# Editing a minibinder against a restriction endonuclease

The target is a restriction endonuclease from Pseudomonadota, or possibly one domain of it. Its binding site comprises an exposed β-strand, adjoining loops and nearby helices.

Target sequence: MAWTEIEAYLAAMPPYEFQELVGSLLKAMGYHVAWIAPPGKGGGTDIIAYNDPLGTRPPRIKVQVKRNANSPRIDVRDMRSFMAVLGEGDVGLFVALSGFTKDADYEARQSHRRINLIDARKLLGLWTAHYAQLDDVARTRMPLKPVWFLAGDE

Starting 84-residue minibinder: GLITEKLPDGTVKLSQKFLLDDNDDNDFSFSITFNNPEFPRFDEVIEDMKEHIKNKGYTDKQTKVGLEFIEKVIEEYEKLKAQQ

Computed backbone of the complex, before any changes:
Amino acid sequence: MAWTEIEAYLAAMPPYEFQELVGSLLKAMGYHVAWIAPPGKGGGTDIIAYNDPLGTRPPRIKVQVKRNANSPRIDVRDMRSFMAVLGEGDVGLFVALSGFTKDADYEARQSHRRINLIDARKLLGLWTAHYAQLDDVARTRMPLKPVWFLAGDE
Amino acid sequence: GLITEKLPDGTVKLSQKFLLDDNDDNDFSFSITFNNPEFPRFDEVIEDMKEHIKNKGYTDKQTKVGLEFIEKVIEEYEKLKAQQ
């Protein structure tokens, strides 16, 4: 049930808060977030990030964020649209709370471009894994508390 | 208005939220982060962001506020440079 509550939490988050949440996660993962732009007609927030804190080194990381978990899963058409806006040497990161169809996933994996797909479950996993590197403001967007449990089950 | 944040790592984040209709849930917000005062790719990043805004499929109103945000960013960056 906790997963369902977290999905509802993310889906209910105001668009500005969600795009900041994703930006903060990327920063905690060691990327430099250069800029964030809101959704246009095709939907999805765009984030540009780099591998270094100064934002001077390639590759450029182009991130698309689709927040609406009630939308249809990202299909091949959506994936091809994302791939079409990647420049030479860009790394693509597609974050979609609704997830990806098998065909969209296959399309991304067959691409000569480096494309990483993050559904809601993977987003939570990354947030949890990098929680210690989030600053205090970022943590307030989706605060977590550790739960102790017995290790080494049989 | 434009919000300026000096982050713990020494970078500066500029952001602005625009309310383009009566629905508060339709927040339209841009942000950019750069090192002060050493941001040698500033012009390149600005041009990249302009290209994005022009090609994203924004409405005329959305495009206008996006370019307005960029103008404010340029002004603030030049002010920060002058404080060197």

Every structure and outcome here came from a model's prediction, not from an experiment.

Initially, the binder's third strand paired with target A34 and I36. Its first helix covered target W35, and the following loop met target P38 to G40. Binder D9, K13, D48 and K56 formed salt bridges with target K27, E20, R60 and D46, respectively.

Each candidate was made from the baseline, the best design up to that point. Edits always refer to binder residues.

## K13L + D48E

Applied to this binder, K13L + D48E was predicted to be highly detrimental to binding. Strand residue K13 had paired with target E20, and helix residue D48 with target R60. Leucine cannot form a salt bridge, but the candidate had no reliable pose, and neither edit could be blamed individually.

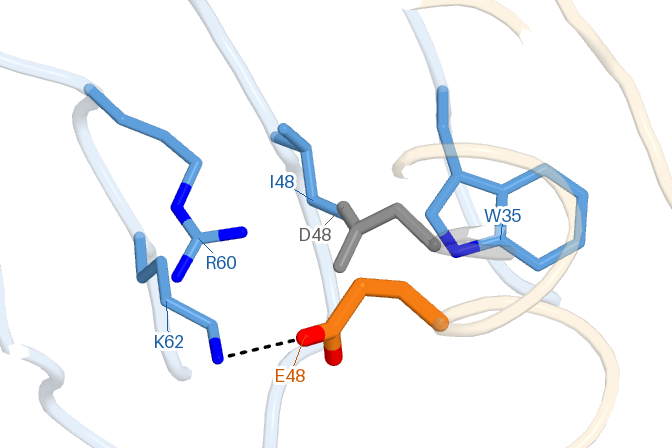
D48E near target W35, I48, R60 and K62, with the old side chain gray, the new one orange and target residues blue. Only one of the repeated predictions is pictured each time, with dashes for its possible hydrogen bonds; only those that persist from model to model count as bonds in the text.

## K56Y

Against the baseline, K56Y lost on predicted affinity. In this loop, tyrosine kept the hydrogen bond to the backbone of target G44 but merely rested against target D46. Losing lysine's salt bridge to that acid probably outweighed the added packing.

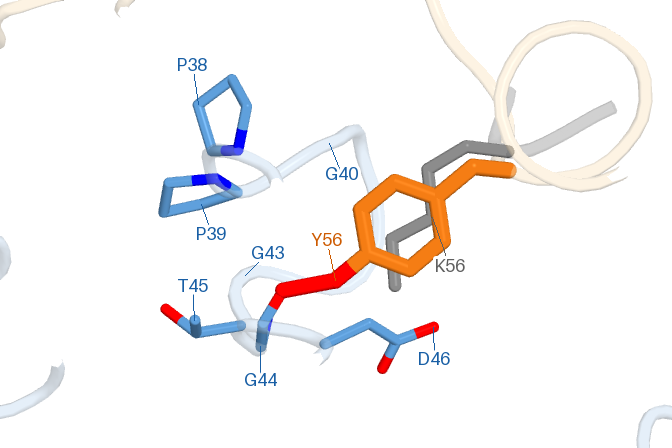
K56Y beside target P39, G40, G44 and D46.

## F30M

When F30M was introduced, modelled binding declined. On the third strand, phenylalanine had lain against target A37 and P38. Methionine reached target W35 and P38 instead, while binder I32 and H52 lost their packing on W35. The flexible chain may have supported this patch less well than the ring.

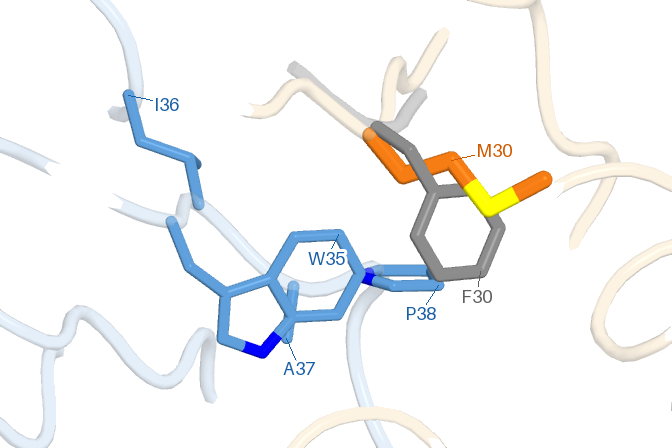
F30M beside target W35, A37 and P38.

## N35A

N35A was predicted to weaken binding. Both side chains only grazed target P53 and L54 from a binder loop, so local contacts did not explain the result. Farther away, binder Y58 lost packing on target P38 and P39.

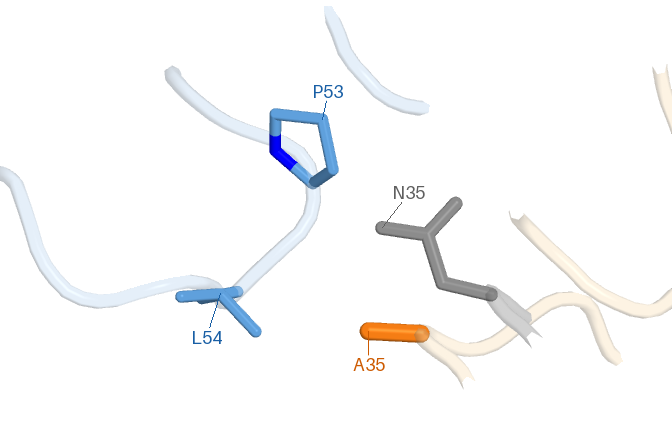
N35A near target P53 and L54.

## F30P

F30P lost heavily to the baseline on predicted affinity, and no trustworthy pose emerged. Proline removed the ring that had covered target A37 and P38. Lacking a backbone NH, it may also have distorted the pairing strand.

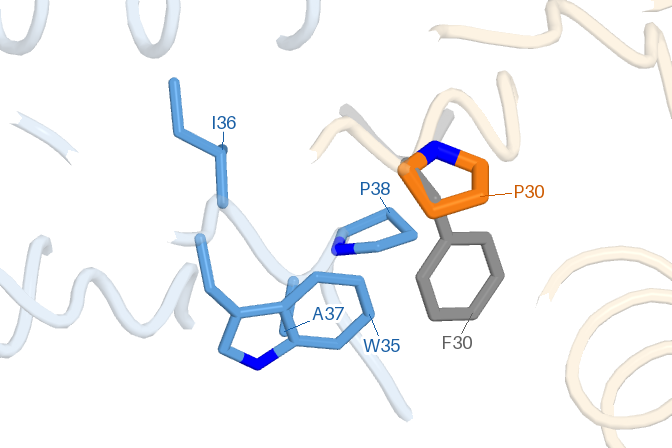
F30P near target W35, A37 and P38.

## F30Y + D48N

With F30Y + D48N, computed binding fell sharply. Tyrosine added a hydroxyl to the ring that had packed on target A37 and P38, and asparagine removed the charge facing target R60. Either could have mattered, and the model could not place the binder with confidence.

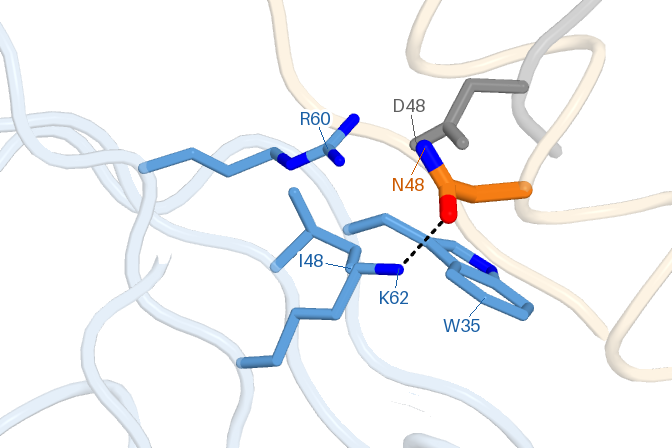
D48N near target W35, R60 and K62.

## H52Y

H52Y was predicted to be detrimental to binding. Like the helix's original histidine, tyrosine packed on target W35 and hydrogen-bonded to target D46, and it also reached target A37. These contacts gave no clear reason for the decline.

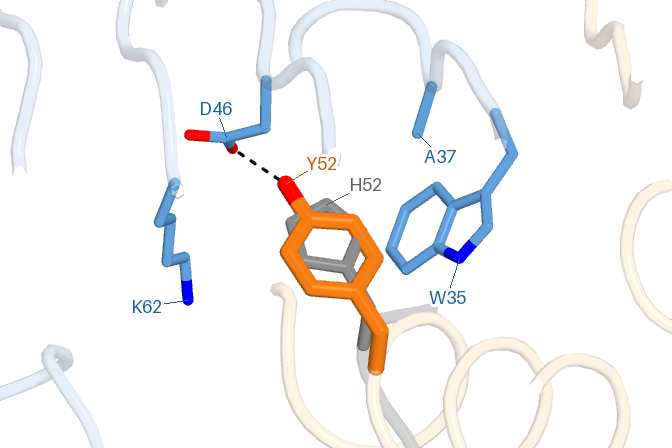
H52Y beside target W35, A37 and D46.

## D9E + I32V

Against the baseline, D9E + I32V lost badly on modelled affinity. The longer loop glutamate failed to keep D9's salt bridge with target K27, while valine on the third strand still touched target W35. Binder K13 also lost target E20. The two broken charge pairs plausibly contributed, though neither edit was tested alone.

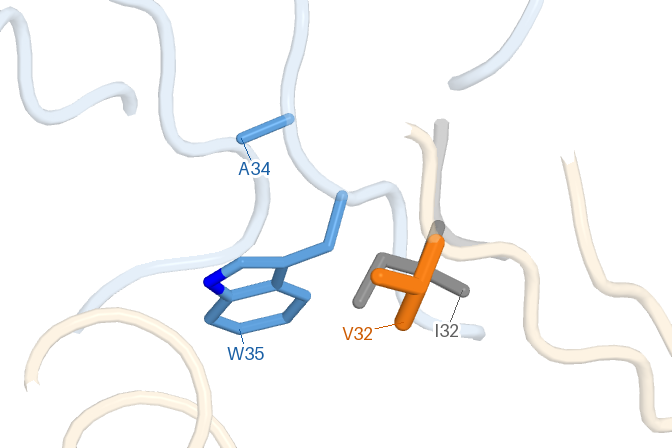
I32V beside target A34 and W35.

## D48E + G57D

When D48E + G57D was introduced, predicted binding declined. E48 formed salt bridges with target R60 and K62. Loop residue 57, formerly just brushing target K41, now hydrogen-bonded to the backbone of target K41 and G42. However, binder I32, K56 and Y58 each lost packing, so the new polar contacts may have come at their expense.

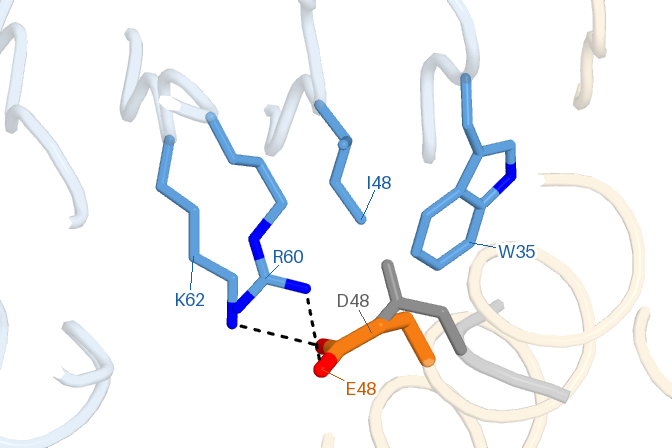
D48E beside target I48, R60 and K62.

## N35D + Y58V

N35D + Y58V was predicted to harm binding severely and yielded no dependable pose. N35 had hardly touched the target, whereas Y58 had covered target P38 to G40 and hydrogen-bonded to the P38 backbone. Valine lacks both ring and hydroxyl, a plausible cause, although the new charge at 35 may also have mattered.

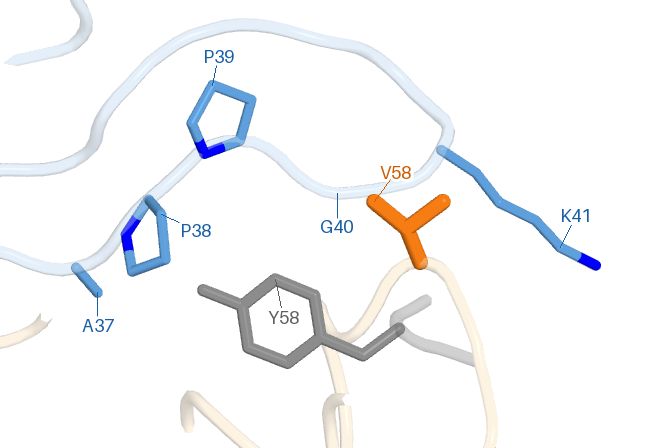
Y58V laid onto the earlier design's pose, near target P38, P39 and G40.

## D27Q + S31F

Against the baseline, D27Q + S31F won on predicted affinity. Both edits lay on the third strand. D27 had only skimmed target Y16, but glutamine packed against it and hydrogen-bonded to target E20, an acid that aspartate would tend to repel. S31 had offered a backbone hydrogen bond to target I36, whereas phenylalanine covered the nonpolar patch of target V33, A34 and I36.

The pose shifted, with the strand pairing sliding by two residues: F31 now bonded to the backbone of target A34, and binder S29 to that of target I36. Binder F30 left target A37 and P38. The credit could not be divided between the edits, and both entered the new baseline.

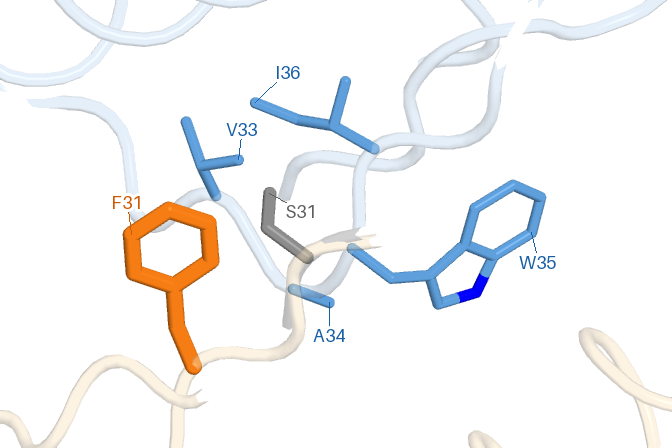
S31F beside target V33, A34 and I36, with the old binder laid onto the new pose.

## S29E + K56E

With S29E + K56E, modelled binding dropped steeply and the pose moved. Residue 29 lost its hydrogen bonds to target E20 and the I36 backbone, and residue 56 lost its salt bridge to target D46. Each edit put an acid where the partner had been acidic, so repulsion was a likely cause.

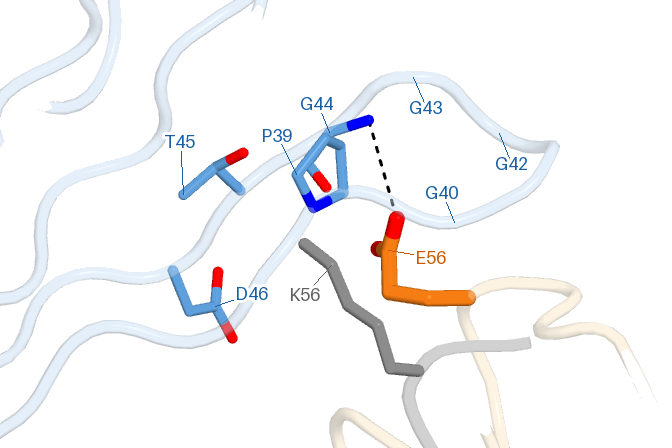
K56E near target G40, G42 and D46.

## F39Y

F39Y was predicted to be roughly neutral for binding and was not kept. The loop's aromatic ring moved its contact from target Y50 to target H32, apparently an even trade.

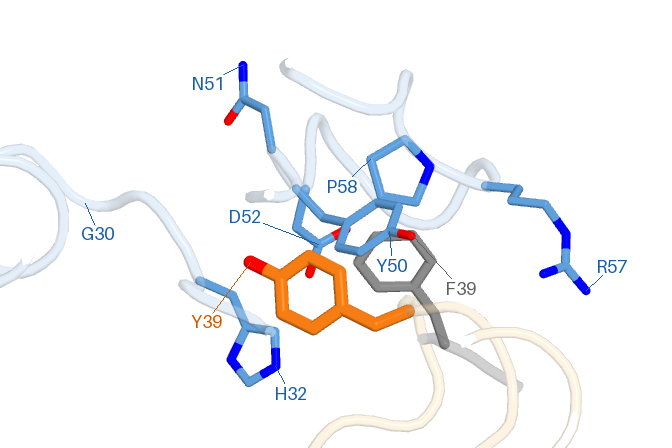
F39Y near target H32 and Y50.

## E5L + L7M

E5L + L7M fell far behind the baseline on computed affinity, with no credible pose. These first-strand residues had made only glancing contact with target V137 and K27, respectively, so their contacts did not explain the loss.

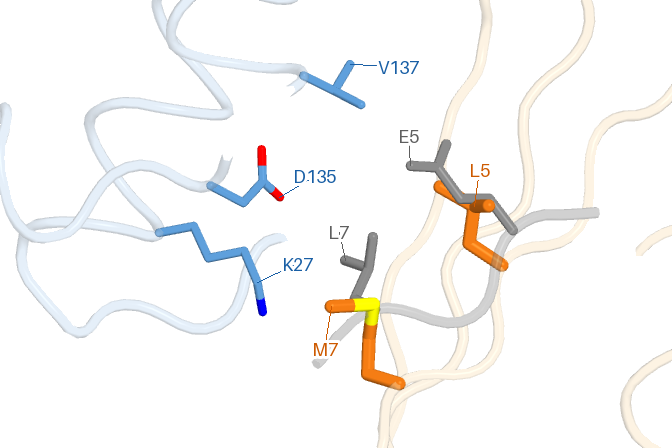
E5L + L7M laid onto the earlier design's pose, near target K27, D135 and V137.

## K13P + F39M

When K13P + F39M was introduced, predicted binding deteriorated greatly, and the pose became uncertain. Proline removed the charge paired with target E20 and may have disrupted the second strand. Methionine replaced the ring that had rested on target Y50. Their effects could not be separated.

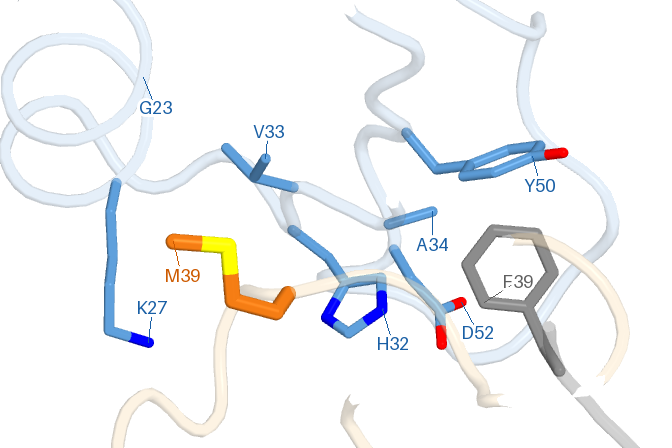
F39M laid onto the earlier design's pose, near target H32 and Y50.

## E38I + V45I

E38I + V45I was predicted to be strongly detrimental. Loop residue 38 went from no stable contact to grazing target L54, while helix residue 45 still packed on target Y50. The pose shifted and binder P40 lost Y50, perhaps through crowding, but the cause remained unclear.

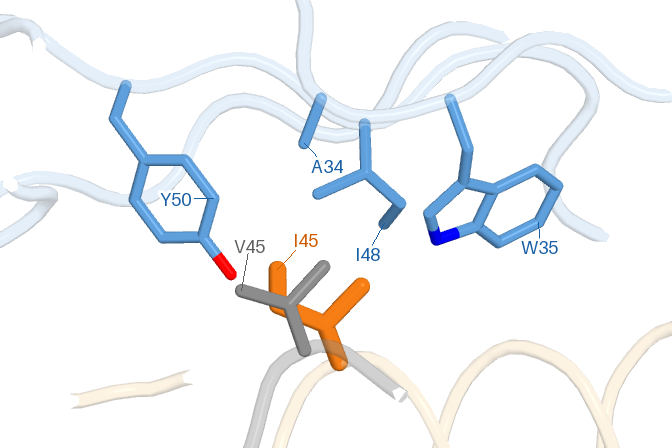
V45I beside target W35, I48 and Y50.

## D25E

Against the baseline, D25E won on modelled affinity. On the third strand, aspartate had only packed against target Y16. Glutamate kept that contact and added a hydrogen bond to it, probably thanks to its extra methylene. Binder K56 also gained a backbone hydrogen bond with target K41. The edit joined the baseline.

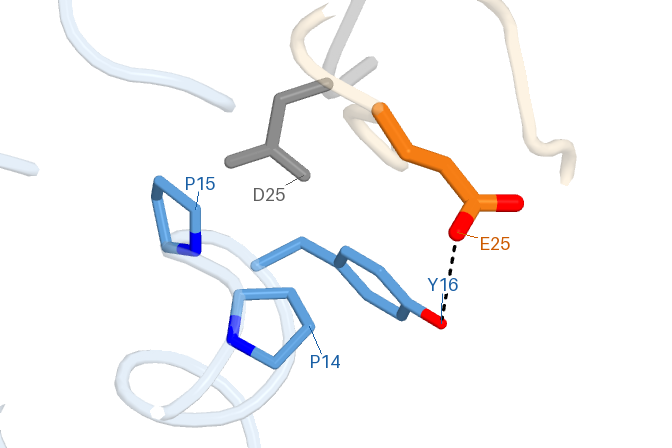
D25E beside target P15 and Y16.

## F18Y

With F18Y, predicted binding held about steady, so the baseline stayed. On the second strand, tyrosine packed on target P38, which phenylalanine had scarcely reached. Binder K56 lost its backbone bond to target K41, possibly offsetting the gain.

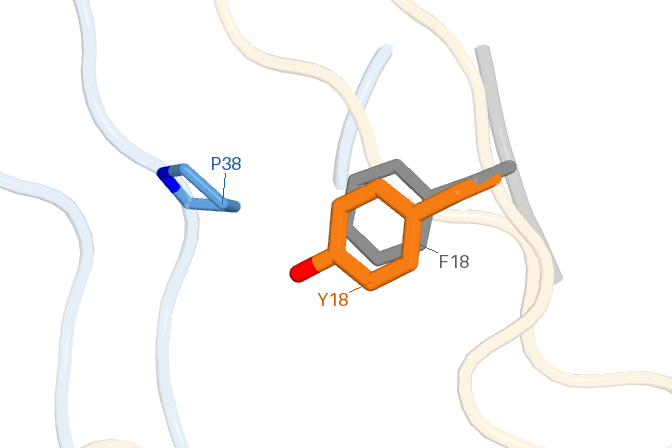
F18Y beside target P38.

## The resulting design

The best design carried D25E + D27Q + S31F. It was predicted to bind far better than the start, with a confidently modelled interface.

Final sequence: GLITEKLPDGTVKLSQKFLLDDNDENQFSFFITFNNPEFPRFDEVIEDMKEHIKNKGYTDKQTKVGLEFIEKVIEEYEKLKAQQ

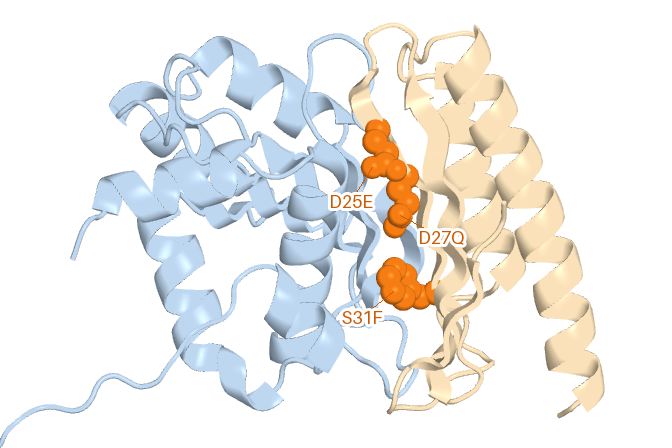
The whole final complex, with the target pale blue, the binder pale orange and side chains that differ from the start as orange spheres.

## What this target wants

The predictions favored a binder strand paired with target A34 and I36, with an aromatic side chain at binder 31 covering target V33, A34 and I36. Near target Y16 and E20, they favored hydrogen-bonding side chains: glutamate at 25, glutamine at 27 and the original serine at 29.

In the best model, binder F30, M49 and H52 packed on target W35, and binder F28 and Y58 on target P38. Binder D9, K13, D48 and K56 retained their salt bridges. Phenylalanine and tyrosine were about equally acceptable at 18 and 39.

The predictions disfavored proline in the binder's strands, acids facing target E20 or D46, and removal of the established charge pairs or of Y58's ring, though much of this evidence came from paired edits. Extra contacts alone did not guarantee better predicted binding.